The site considered here, on a bacterial protein annotated as a twin-arginine translocation pathway signal, poses a problem of mixed chemistry. Aromatic and aliphatic side chains lie among aspartates, across strands, helices and loops, so a binder must cover nonpolar surface while accommodating nearby charge. All structures and outcomes below are model predictions, and experiments might show otherwise.

The target sequence is: MGGVSAALISAVKPAVAAVAPVTDRTLHLYHRQTGEFFKQTYFEDGFYRVDALDEVNWLLRDWRADKTKPIDPSLLDILYNIANKTDASKPFEILSGYRTPATNASLREHGVPTASHSYHMVGQAVDITLPGVSLRNMRKAALAIGQGGVGYYPRSGFIHVDTGDVRQWNGR

The starting design, a 63-residue minibinder, is: MKKKKFKRIPALPPNASEELRKAFFELVDIFFDYYGSGKGASEEDVEKAQEEFEKLLKEEKKK

In the starting model, binder K7 and I9 form backbone hydrogen bonds with target V50 and Y48, respectively. Binder R8 and P10 rest against target F47, and A11 against F43. The binder's first helix presents F24, F25, V28, F31, F32 and Y35 to a surface running from target V50 and D54 to P70, D72 and P73. Each trial mutates the best design so far, called the reference.

When D33Y is introduced into the starting design in trial 1, predicted binding improves. Binder D33, on the first helix, has no persistent contact, whereas the tyrosine grazes target P70. Binder S37 gains hydrogen bonds to target D54, although F32 loses V50 and D54, and Y35 loses V50. Removing a carboxylate near an acidic surface may matter as much as adding the ring. D33Y is carried forward.

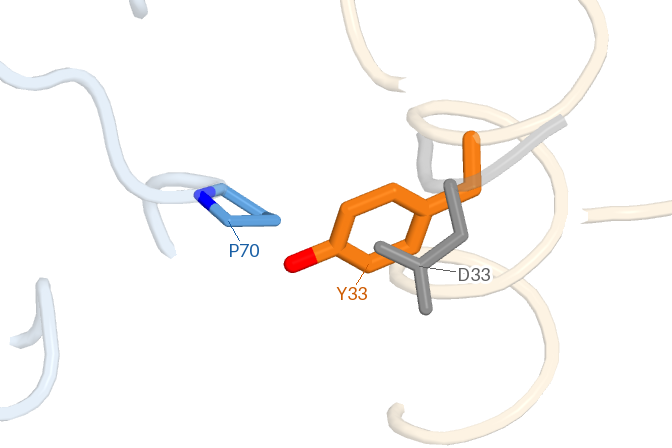
Binder mutation D33Y beside target P70, with the old side chain in gray, the new one in orange and target residues in blue. Only one of the repeated predictions is pictured each time, with dashes for its possible hydrogen bonds; the text follows the consensus of the predictions, so the two can differ.

Trial 2, K7L/F32L, is predicted to be strongly affinity-reducing. In the reference, binder K7 hydrogen-bonds through its backbone to target V50, and F32 lies against N57 and P70. The variant cannot be placed reliably, so its contacts are unknown and neither mutation can be singled out.

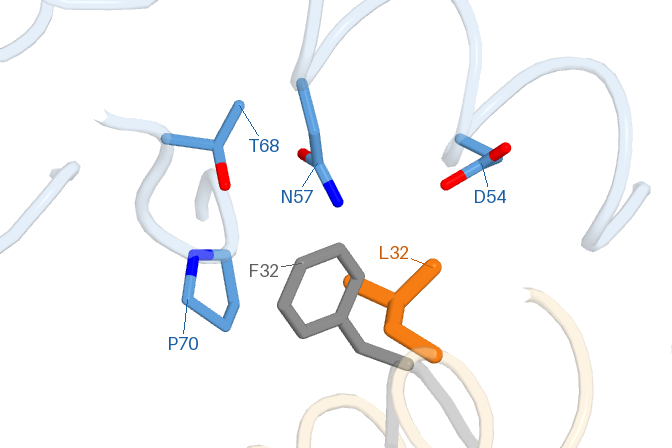
Binder F32L with target D54, N57, T68 and P70.

Judged against the reference, F24W/F31L in trial 3 confers diminished predicted binding. Binder F24 ordinarily meets target Y48 and P73, and F31 covers V50. Again the binding mode is uncertain. The larger indole could crowd its neighbours, or the smaller leucine could leave V50 less well covered.

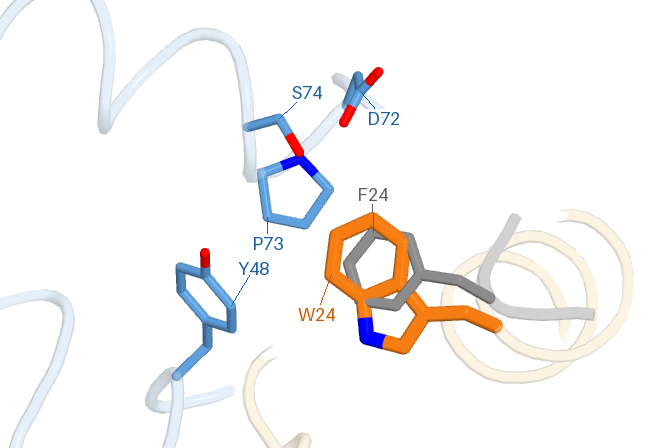
Binder F24W with target Y48, D72, P73 and S74.

With Q50L in trial 4, modelled binding is greatly improved. This position, on the binder's second helix, makes no lasting target contact as either residue. Elsewhere, binder Y35 gains target V50 and D51, F32 exchanges N57 for T68, and S37 loses its hydrogen bonds to D54. Leucine may stabilize the binder's fold and thereby position the first helix, though the contacts do not establish this. The reference becomes D33Y/Q50L.

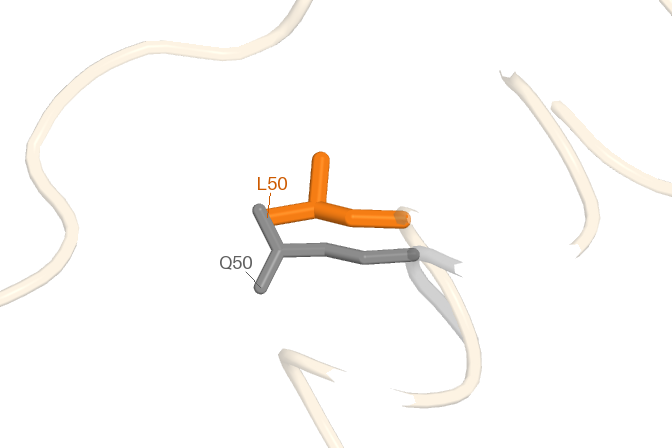
Binder Q50L, with no target residue near enough to be drawn.

The F6N mutant of trial 5 is computed to be affinity-reducing. Neither side chain at this binder loop position engages the target. Nevertheless, binder Y35 loses target V50 and D51, and F32 returns from T68 to N57. New contacts from binder F25 to Q124 and from S37 to D54 apparently do not compensate. The phenylalanine may support the binder's own structure just ahead of its strand.

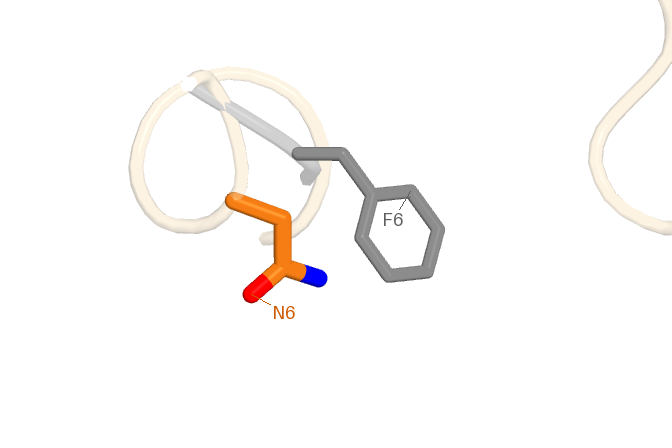
Binder F6N, with no target residue within drawing range.

Relative to the reference, L12P/E47I in trial 6 confers weaker predicted binding. Both binder positions, one in a loop and one on the second helix, stay clear of the target, yet the binder settles differently. Its A11 gains a backbone hydrogen bond to target G46 and contact with Y48, while I9 loses its packing against Y48 and Y35 loses D51. Proline could redirect the loop, but its effect is not separated from that of E47I.

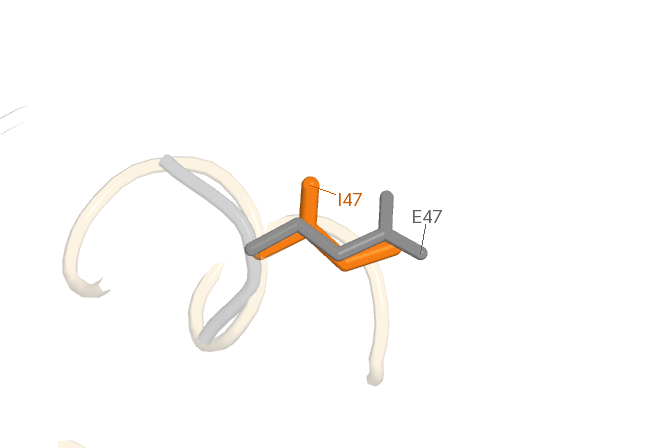
Binder E47I, with no target residue close enough to appear.

When K7L/G36A is introduced in trial 7, predicted binding is greatly weakened. Binder L7 retains the backbone hydrogen bond to target V50. G36, just past the first helix, brushes target D54, whereas A36 does not, and binder F32 gains N57. These small changes hardly explain so large a loss. Alanine may disfavor a turn that glycine permits, or the lysine's charge may suit the acidic target.

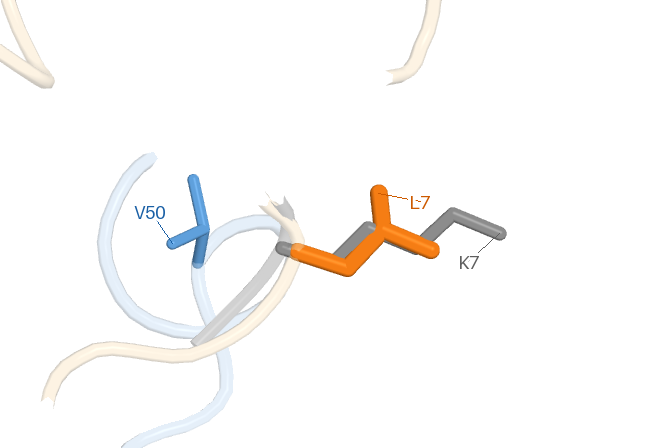
Binder K7L beside target V50.

Trial 8 tests F32L alone, and the prediction classifies it as strongly affinity-reducing. The binder's phenylalanine spans target T68, K69 and P70, while leucine reaches L53 and P70 in a displaced complex. Binder Y35 loses D51 and D54, and I9 no longer packs against Y48, although S37 recovers its hydrogen bonds to D54. Hydrophobicity alone thus seems insufficient: the broad ring probably holds the helix against this target loop. F32L could also account for trial 2.

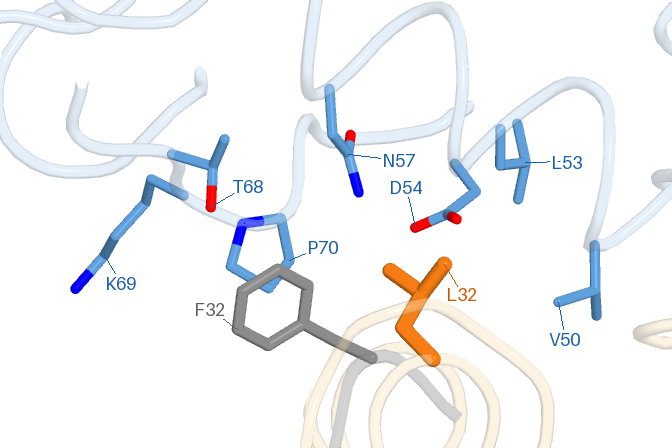
Binder F32L with target V50, L53, D54, N57, T68, K69 and P70.

Compared with the reference, Y35K in trial 9 confers much poorer modelled binding. Binder Y35 lies across target V50, D51 and D54, but lysine holds none of them, despite its complementary charge. Binder F32 also leaves T68 and gains V50 and L53, while F25 gains Q124. The likely lesson is that this patch, although acidic, favors a flat covering surface over a flexible cation.

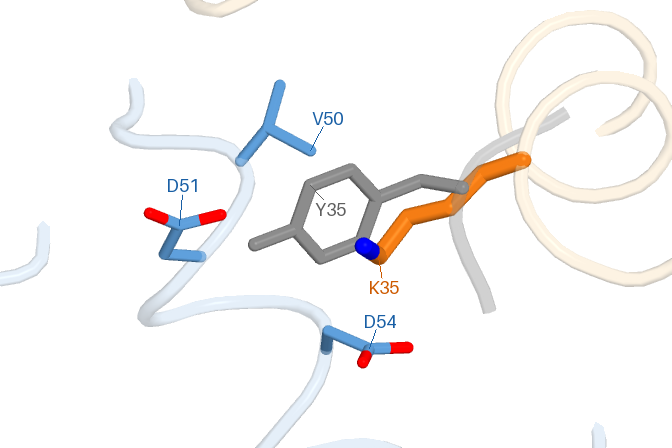
Binder Y35K with target V50, D51 and D54.

Introducing Y35F in trial 10 leaves predicted binding essentially unchanged. The binder's phenylalanine preserves the contacts with target V50, D51 and D54. Together with the lysine result, this suggests that the ring does the work and the hydroxyl is dispensable. The reference keeps Y35.

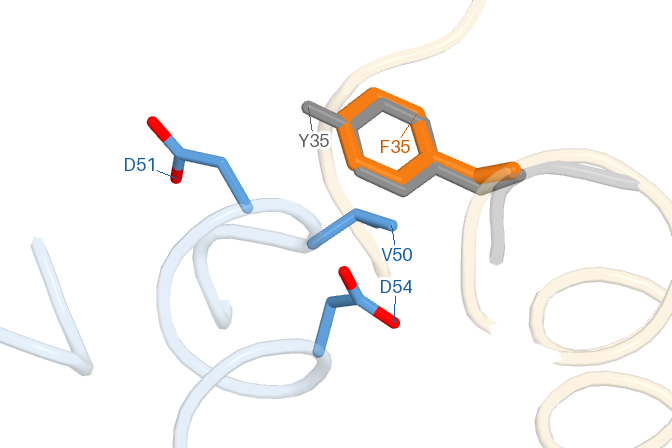
Binder Y35F with target V50, D51 and D54.

Trial 11, F32L/E51A, is calculated to be strongly affinity-reducing. Binder L32 meets target L53, D54 and P70, giving up T68 and K69. Binder position 51, on the second helix, makes no regular target contact before or after. Binder Y35 loses V50 and D51 and I9 loses packing against Y48, while F25 gains Q124 and S37 bonds to D54. The resemblance to trial 8 suggests that F32L suffices to explain the loss.

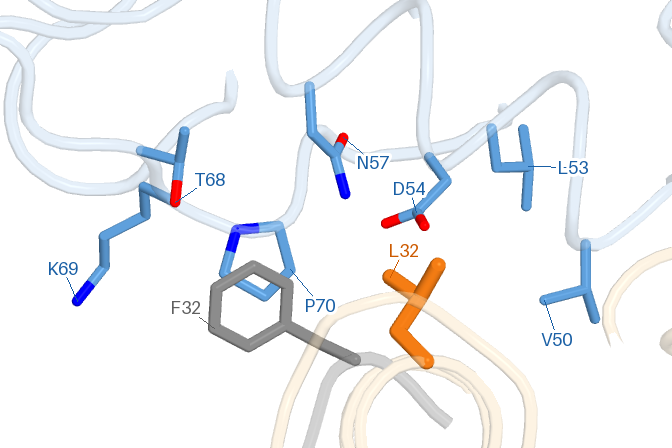
Binder F32L with target V50, L53, D54, N57, T68, K69 and P70.

Against the reference, A11S/F25D in trial 12 confers sharply diminished predicted binding. Binder S11 keeps alanine's contact with target F43. At binder position 25, however, a ring resting against target D72 gives way to a carboxylate close to that aspartate. Charge repulsion is the more plausible cause, although a cost from the polar serine cannot be excluded.

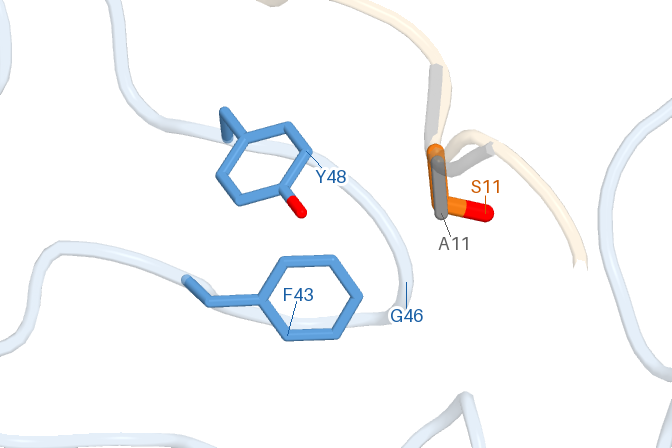
Binder A11S with target F43, G46 and Y48.

When F31L/F32L is introduced in trial 13, binding is predicted to weaken greatly. The mutations remove adjacent binder rings that cover target V50 and the T68 to P70 loop, and no dependable complex emerges. Because F32L is already very costly alone, the contribution of F31L remains unresolved.

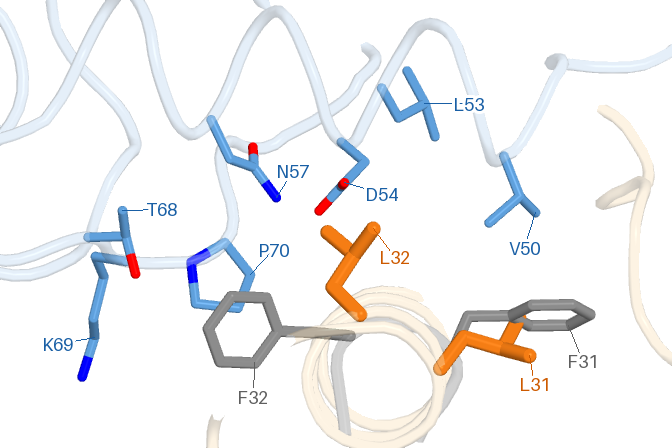
Binder F32L and F31L with target V50, L53, D54, N57, T68, K69 and P70.

The F24K mutant of trial 14 is classed, by prediction, as strongly affinity-reducing. Binder F24 bridges target Y48 and P73, whereas lysine only skims Y48. Binder I9 also loses its packing against Y48, suggesting that I9 and F24 form a cooperative nonpolar cluster that a charged chain cannot sustain.

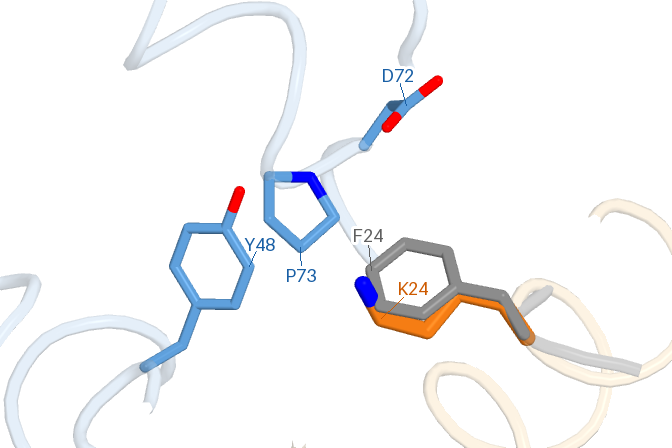
Binder F24K with target Y48, D72 and P73.

Judged against the reference, I9E in trial 15 confers far weaker predicted binding. Binder I9 pairs its backbone with target Y48 and sets its side chain against Y48 and V50. The variant has no trustworthy bound model. Glutamate could in principle keep the backbone bond, so the probable costs are burying a charge and losing a branched residue suited to a strand.

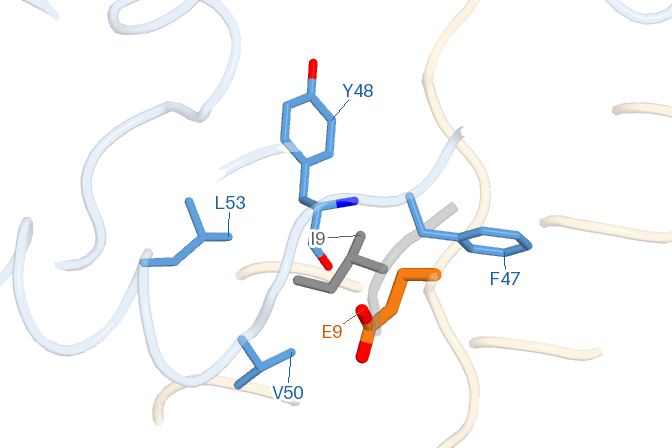
Binder I9E, overlaid on the earlier design's pose, with target F47, Y48, V50 and L53.

With F25M/E51A in trial 16, predicted binding improves. Binder M25 maintains contact with target D72, and binder position 51 remains away from the interface. Flexible, neutral methionine may fit beside the aspartate more easily, while alanine favors helix formation and removes a negative charge. The contacts do not explain the gain, and neither mutation is tested alone. Both are carried forward.

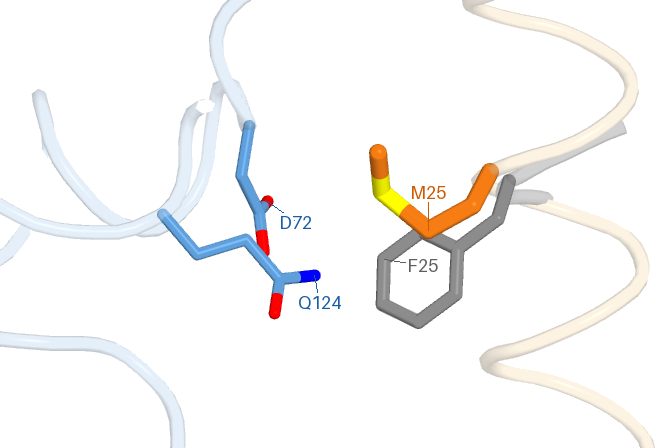
Binder F25M with target D72 and Q124.

The best design overall is therefore F25M/D33Y/Q50L/E51A, which has a confidently modelled interface and is predicted to bind far better than the starting design.

Its sequence is: MKKKKFKRIPALPPNASEELRKAFMELVDIFFYYYGSGKGASEEDVEKALAEFEKLLKEEKKK

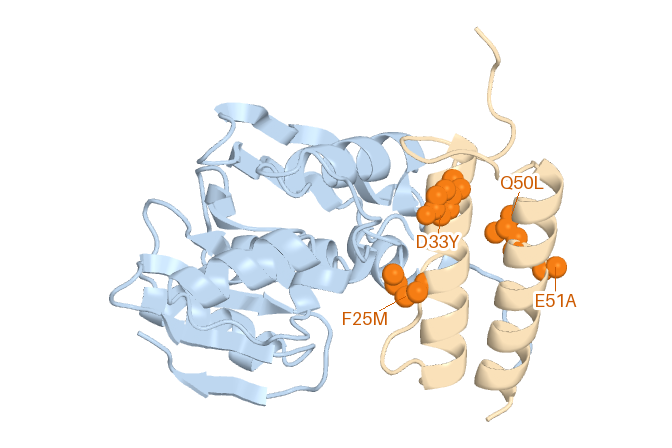
The whole final complex, with the target in pale blue, the binder in pale orange and side chains differing from the start as orange spheres.

For this target, the predictions favor a short binder strand that hydrogen-bonds to the Y48 and V50 backbone, together with a largely nonpolar helical face. Binder position 9 is best kept branched and hydrophobic, with phenylalanine at 24 against target Y48 and P73, phenylalanine at 32 against T68 and P70, and tyrosine or phenylalanine at 35 across V50, D51 and D54. Binder V28 and F31 complete the face, though their individual importance is not established. Position 25 appears to suit a neutral, nonpolar side chain beside target D72. Away from the interface, the models favor phenylalanine at binder position 6 and leucine at 50.

The predictions disfavor charge at binder positions 9, 24 and 35, leucine at 32 and, less certainly, aspartate at 25 or 33. Hydrogen bonds from binder S37 to target D54 accompany both gains and losses, and appear to be a poor substitute for well-seated aromatic rings.